# Minibinder mutations against a META domain-containing protein

The target was the META domain-containing protein of Neptunomonas concharum.

Target sequence: MFPMLRTVLISLSTSLLLGCQPMHKGETNPVAEPVSSSVLAGSDWSIQAIAGRPVMASTSLSIHFEPQGKLSGFAGCNRFMGRYELSGTKLTIGPLATTRKLCAGPAMSQEQLLLLALEEPLEVRHNPSKSGVISLISAENEQTLLVLK

Starting binder sequence: NWDDIEFIFLPYGDTFEVYMFLDEDESDEAKENAKKNFKKLVEALKKEGYKIEPKEGTTPNAALRGEITIYTDDTPEEKKKILAFIEKIISQ

Folding the sequences together gives this model.
């Protein structure tokens, strides 16, 4: 009485766990291809997404890779400035300086996410299926942090 | 007055950069005042003996972008002196 009931339950649970735990690798789009970070030099971009979240339609986010390693942009409420370096497929942004305006809470939250993403070590990739689109990837964990167009 | 003007100060190596912005939504009077104040700051920096390169333009979402590159020694002391001087000018 005692052994048969428990043996059946344990066997079914073990078999299901072994056979049915595939992780879907496809939660991300096909990986964008590496591209020379030099494609950024002297260019202007609209930021489309931050860490997989579309930029709020009520905001306009931009980044400008100015000559002589100067970076500038608009984070939806505040402007930001800093320095950048391009090496191979890598983008490194130094400390950012910002204006100090106060805006609605959602806009400020989005701005904070953008500024944090820009301060991470970044890999530059392009999406081969989308002309004129660049992705900035965390060098630490390969998460797509920013989508530029 | 300087109330409608947003600033960014960017010390970097042998430069101290000053950026002045006026939002698009500001009146024509505010735009004219901002241009006058940019020239006033440029003039005050020159009179103090700083080596500078001023530039004026626009950028998305701003009616004015004023830029002053100040050439300086790469020391915290010089950066602090420049900032204090600018803050004195904009507080007058």
């Amino acid at each position: 009485m005692f052994p048969m009931l428990r043996t059946v339950l344990i066997s079914l649970s073990t078999s299901l766990l072994l056979g049915c735990q595939p992780m879907h690798k496809g939660e991300t789009n096909p990986v964008a291809e590496p591209v020379s970070s030099s494609v950024l030099a002297g260019s202007d971009w609209s930021i489309q997404a931050i860490a997989g979240r579309p930029v709020m339609a009520s905001t306009s986010l931009s980044i400008h890779f100015e000559p002589q390693g100067k970076l500038s942009g608009f984070a939806g409420c505040n402007r930001f400035m800093g320095r950048y370096e391009l090496s191979g497929t890598k983008l490194t942004i130094g400390p950012l300086a910002t204006t100090r305006k106060l805006c609605a809470g959602p806009a400020m939250s989005q701005e904070q996410l953008l500024l944090l993403a820009l301060e991470e070590p970044l890999e530059v990739r392009h999406n081969p299926s989308k002309s004129g689109v660049i992705s900035l990837i965390s060098a630490e964990n390969e998460q797509t942090l920013l989508v530029l167009k | 007055n300087w109330d409608d003007i947003e600033f960014i100060f960017l010390p970097y190596g042998d430069t101290f950069e000053v950026y002045m912005f006026l939002d698009e939504d500001e009146s024509d009077e505010a735009k004219e005042n901002a241009k006058k104040n940019f020239k006033k700051l440029v003039e005050a920096l020159k009179k103090e003996g700083y080596k500078i390169e001023p530039k004026e333009g626009t950028t998305p979402n701003a009616a004015l972008r004023g830029e002053i590159t100040i050439y300086t020694d790469d020391t915290p002391e010089e950066k602090k002196k420049i900032l204090a001087f600018i803050e004195k000018i904009i507080s007058q």

All structures and changes in binding described here were predicted by computation, and none was measured.

1. Y12R+F21Y made predicted binding much weaker. The binder's Tyr12 had rested against target Arg83 and its Phe21 against target Arg79, but the mutant could not be placed reliably. An arginine facing Arg83 may have been repelled, although the added hydroxyl at position 21 could also have contributed.

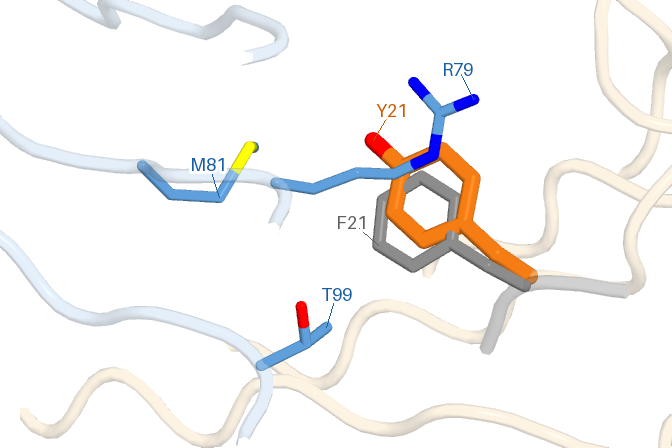
F21Y is overlaid on the parent's pose near Arg79, Met81 and Thr99, with the old side chain gray, the new one orange and target residues blue. These views use one predicted model apiece and draw its polar contacts as dashes; the description keeps to bonds found in a majority of the models.

2. I8M+E17K+P60V was strongly disfavored by the calculation, which found no dependable binding mode. In the binder, Ile8 had lain across target residues 79–81 and 97–99, Glu17 had formed a salt bridge with target Arg83, and Pro60 had made a backbone hydrogen bond to target Arg79. Reversing the charge at 17 or losing isoleucine's compact shape could each have been costly.

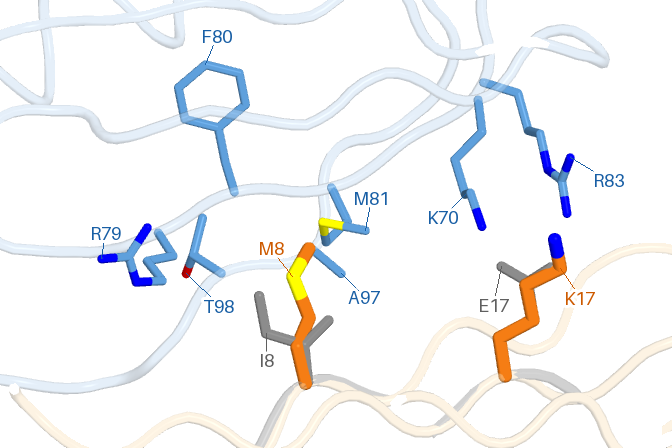
I8M and E17K are overlaid on the parent's pose near target Phe80, Met81, Arg83 and Thr98.

3. F9S+R65Y came out far behind in the prediction, with its position on the target uncertain. The binder's Phe9 had only grazed target Ala97, while its Arg65 had paired with target Glu66, close to the like-charged Lys70. Tyrosine could not preserve that salt bridge, and serine may have supported the first strand poorly.

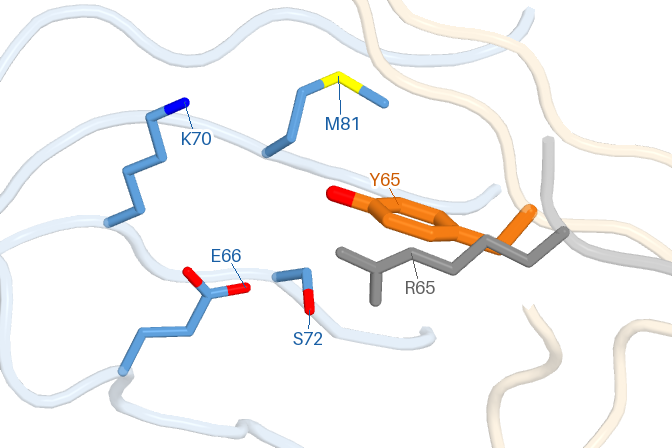
R65Y is shown with target Glu66, Lys70, Ser72 and Met81.

4. Y12L+N61D improved predicted binding and became the parent sequence. Leu12 kept tyrosine's contact with target Arg83. Asn61 had touched target Phe74 and made a backbone hydrogen bond to target Arg79, whereas Asp61 lay against Arg79 and formed a salt bridge with it. That charge pair plausibly helped, though neither mutation was tested alone. The binder's Phe21 also reached target Thr99, and its Arg65 lost target Glu66.

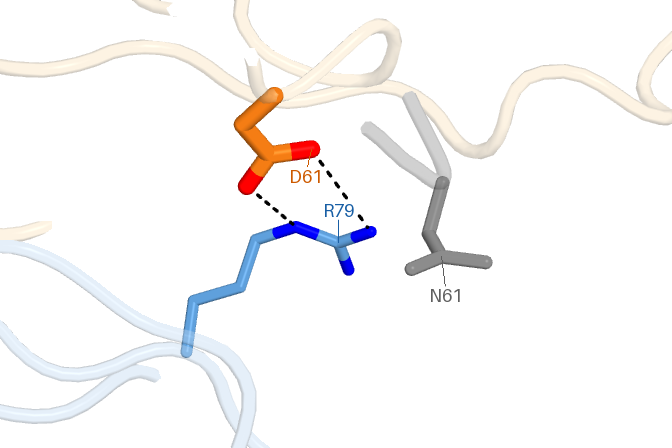
N61D is shown beside target Arg79, with the old binder overlaid on the new pose.

5. E6L+F7D+E17A was expected to be a much weaker binder and had no trustworthy pose. In the parent, Glu6 had contacted target Thr99 and Lys101, Phe7 had brushed target Thr98 and Thr99, and Glu17 had paired with target Lys70. Removing two acids near target lysines was one possible cause, and putting a charge in place of a strand's aromatic ring was another.

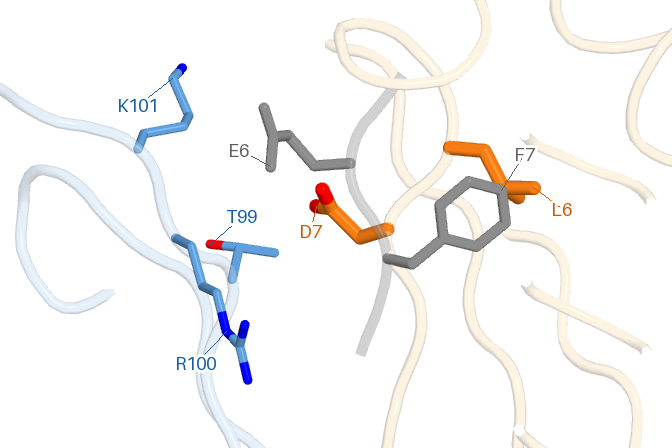
F7D and E6L are overlaid on the parent's pose beside target Thr99, Arg100 and Lys101.

6. With F9L+P60K, predicted binding fell sharply and no convincing complex emerged. The binder's Pro60 had sat against target Asp44 and His64, while its Phe9 had been marginal to the interface. These contacts did not explain so large a loss.

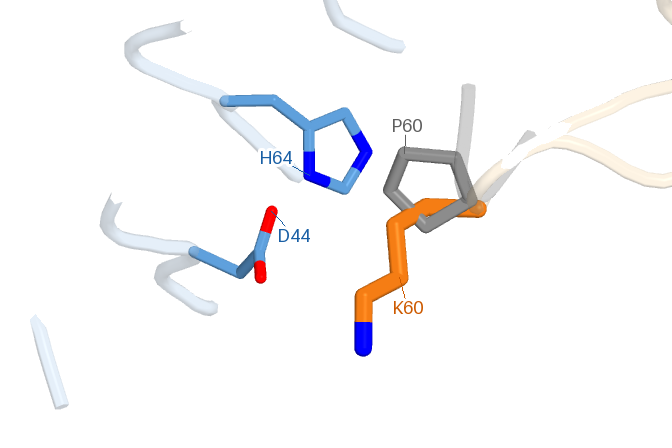
P60K is shown with target Asp44 and His64.

7. P60K+A62P left predicted binding essentially unchanged, and the parent sequence was kept. Lys60 traded proline's packing for a salt bridge with target Asp44, and binder position 62 made no lasting contact before or after. Lysine at 60 could therefore be accommodated, at least alongside Pro62.

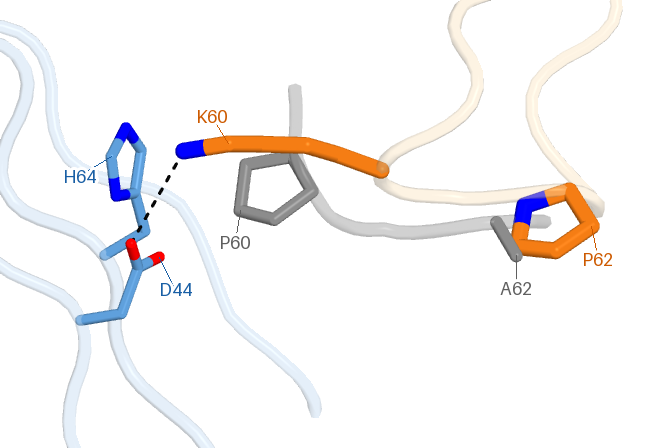
P60K and A62P are shown near target Asp44 and His64.

8. L12V+E67G came out behind in the prediction. The shorter Val12 no longer reached target Arg83, and Gly67 gave up glutamate's salt bridge with target Lys70. Either loss could have mattered. Contacts also shifted elsewhere: the binder's Glu6 gained a salt bridge with target Lys101 while its Asp23 lost one.

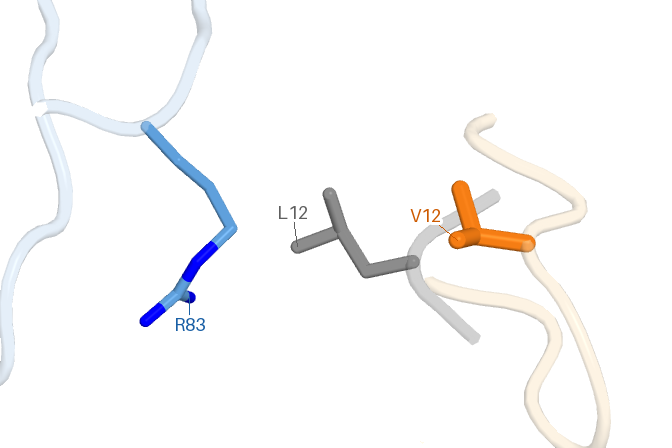
L12V is shown beside target Arg83.

9. E6Q+I8V greatly reduced predicted binding, leaving the pose unresolved. Gln6 removed a negative charge beside target Lys101, and valine shortened the binder residue that had spanned target Phe80, Met81 and Ala97 through Thr99. Even one carbon fewer may have left that patch poorly filled, but the two effects could not be separated.

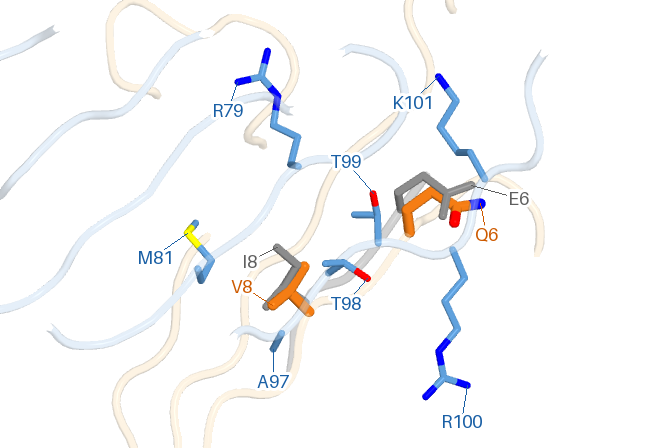
I8V and E6Q are shown with target Met81, Ala97, Thr98, Thr99 and Lys101.

10. The calculation heavily disfavored E6Q+F21P and could not dock it with confidence. Besides neutralizing the binder's Glu6, this mutant removed the Phe21 ring that had covered target Arg79, Met81 and Thr99. Proline lacks a backbone NH and probably also disturbed the binder's second strand.

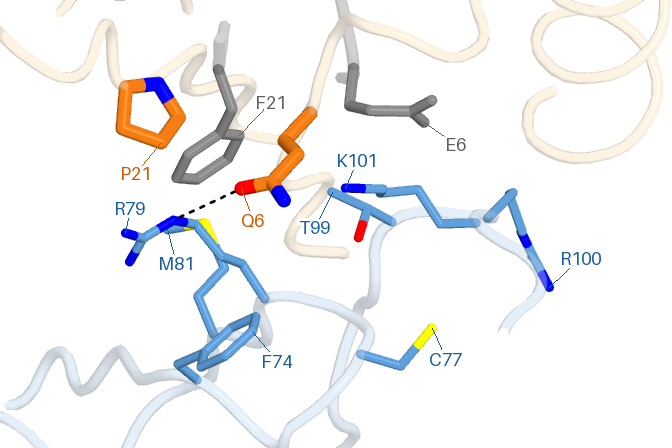
F21P and E6Q are shown with target Arg79, Met81, Thr99 and Lys101.

11. Predicted binding was weaker for W2Y+F7Y+F9L. Binder position 2 stayed off the interface, while positions 7 and 9 kept their glancing contacts with target residues 97–99. The binder's Pro60 lost target His64 and its Glu67 lost the salt bridge with target Lys70, suggesting an indirect effect.

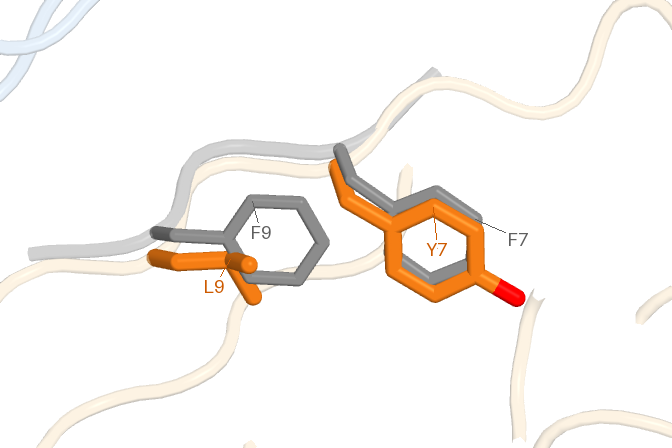
F7Y and F9L are shown, with no target residue near enough to be drawn.

12. E6Q+F7I+D61Q finished far behind the parent sequence in the prediction. Gln6 still lay against target Thr99 and Lys101, and Ile7 skimmed only Thr99. Gln61 lost aspartate's salt bridge with target Arg79, barely reaching that residue and His64. The missing charge pair was a plausible cause, although every mutant containing E6Q had fared poorly.

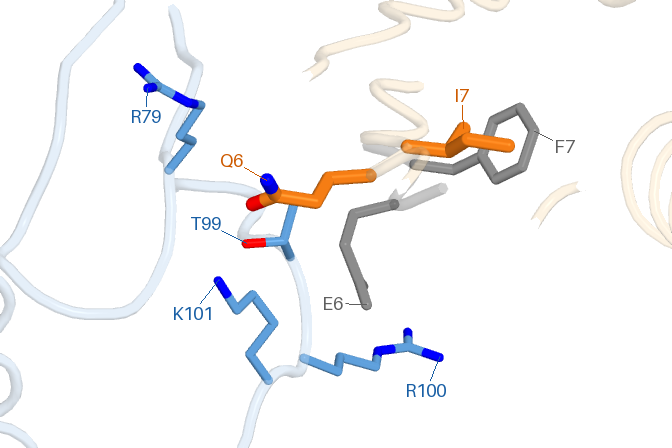
E6Q and F7I are shown with target Arg79, Thr99, Arg100 and Lys101.

13. F9L+T15Q made predicted binding much stronger and became the parent sequence. Leu9 grazed target Ala97 as phenylalanine had, and binder position 15 made no persistent contact in either form. However, the neighboring Leu10 gained contacts with target Pro95, Leu96 and Ala97, while the binder's Tyr19 lost its hydrogen bond to target Lys70. The first strand may have seated better on this nonpolar patch. F9L had also appeared in two disfavored mutants, so its effect could not be judged apart from its partners.

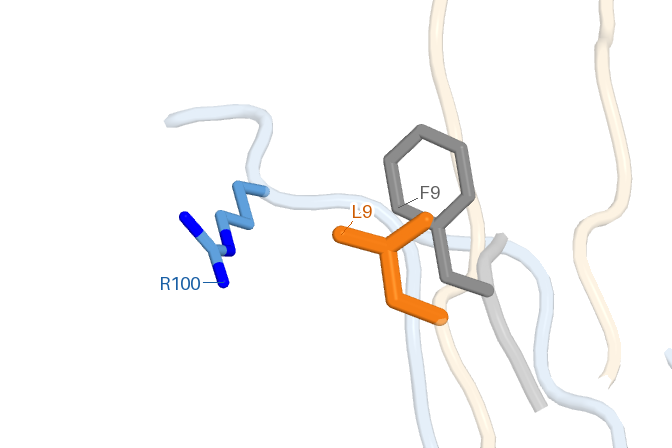
F9L is shown with target Arg100.

14. F7Y+G13P+F16L was favored by the calculation and was carried forward as the parent sequence. Tyr7 extended phenylalanine's light contacts to target Arg100, while binder positions 13 and 16 stayed off the interface. Proline may have stiffened the turn between the first two strands. The binder's Pro60 and Arg65 both engaged target Glu66, but its Ile8 and Asp61 lost packing against target Arg79, and its Glu87 lost a salt bridge with target Arg100. No single mutation could be credited.

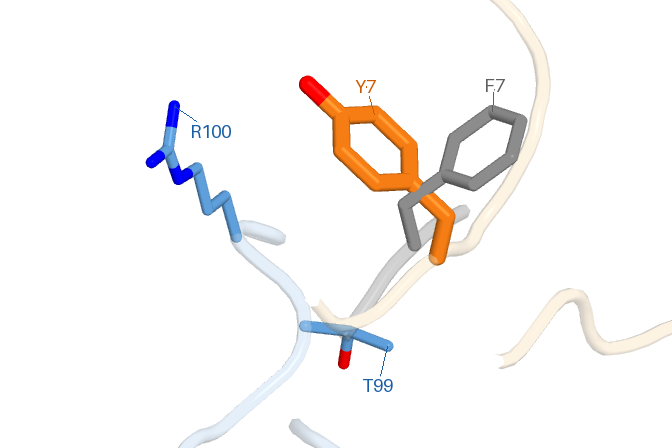
F7Y is shown beside target Thr99 and Arg100.

15. D61P+R65S was expected to be a weaker binder. It removed the salt bridges from Asp61 to target Arg79 and from Arg65 to target Glu66. Pro61 instead rested on target Ser72 and Met81, Ser65 made no stable contact, and the binder's Leu10 lost Met81. The new packing apparently did not make up for these losses.

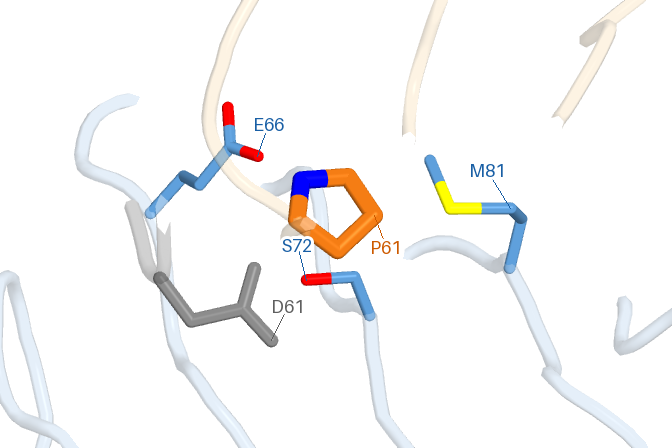
D61P is shown near target Glu66, Ser72 and Met81, with the old binder overlaid on the new pose.

16. P60L+D61Y+R65N also reduced predicted binding. Leu60 kept proline's contact with target Glu66 but not His64, Tyr61 lay against target Asp44 and His64, and Asn65 fell out of contact. The same two salt bridges disappeared, and the binder's Leu10 again lost target Met81, consistent with one or more of these interactions being useful.

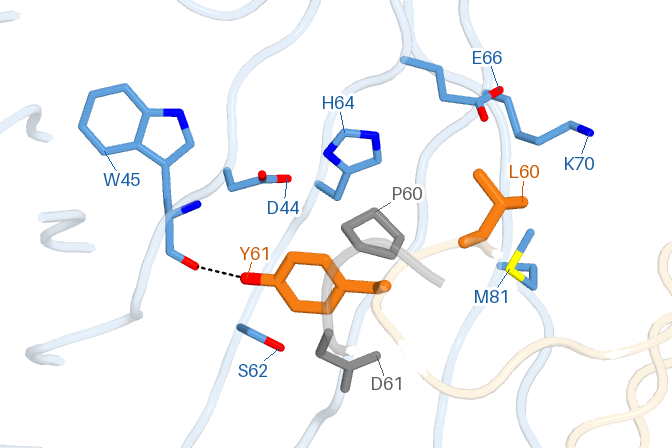
D61Y and P60L are shown with target Asp44, Ser62, His64 and Glu66.

17. Predicted binding was far weaker with L10F+E17D. The binder's Leu10 had fitted against target Met81, Gly82, Pro95 and Leu96, whereas Phe10 touched only Gly82 and Ala97. Asp17 retained the salt bridge with target Arg83. The binder's Asp61 gained hydrogen bonds, but its Leu12, Phe21 and Pro60 each lost a contact. The rigid ring probably fitted poorly, although the shorter acid may also have shifted the binder.

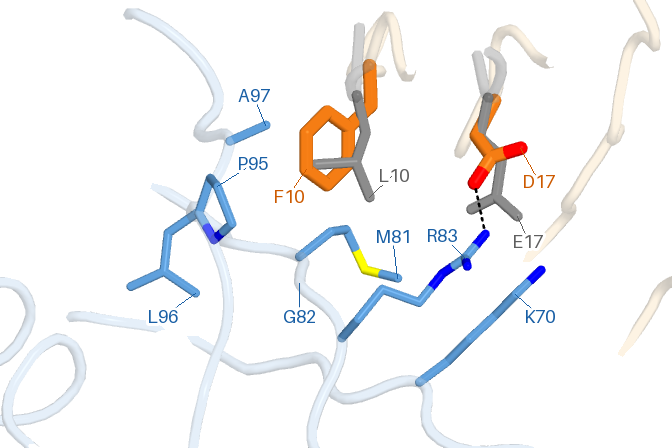
L10F and E17D are shown with target Met81, Gly82, Arg83, Pro95 and Leu96.

The best design was mutant 14, which carried F7Y+F9L+Y12L+G13P+T15Q+F16L+N61D. Its interface was modelled with confidence, and its predicted binding was much stronger than that of the starting binder.

Final binder sequence: NWDDIEYILLPLPDQLEVYMFLDEDESDEAKENAKKNFKKLVEALKKEGYKIEPKEGTTPDAALRGEITIYTDDTPEEKKKILAFIEKIISQ

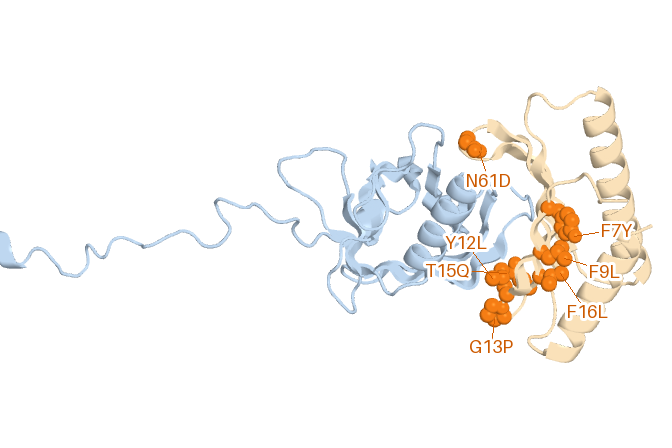
The final complex is shown with the target pale blue, the binder pale orange and the side chains that differ from the start as orange spheres.

Although mutations were always tested in groups, the predictions favored a closely fitted hydrophobic center. The binder's Ile8 covered target Phe80, Met81 and residues 97–99, its Leu10 met Met81, Gly82, Pro95 and Leu96, and its Leu12 reached Arg83 and Pro95. Its aromatic Tyr19 and Phe21 also lay against target Met81.

Around that center, the predictions favored complementary charges: binder Glu6 with target Lys101, Glu17 with Arg83, Asp23 and Asp61 with Arg79, Glu67 with Lys70, and Arg65 with Glu66. Mutants that removed these charges, put positive residues near target Arg83, resized the aliphatic side chains at binder positions 8, 10 or 12, or placed proline at 21 were disfavored. Binder positions with little or no target contact were worth varying, since the largest predicted gain came from two of them, though other such combinations lost ground.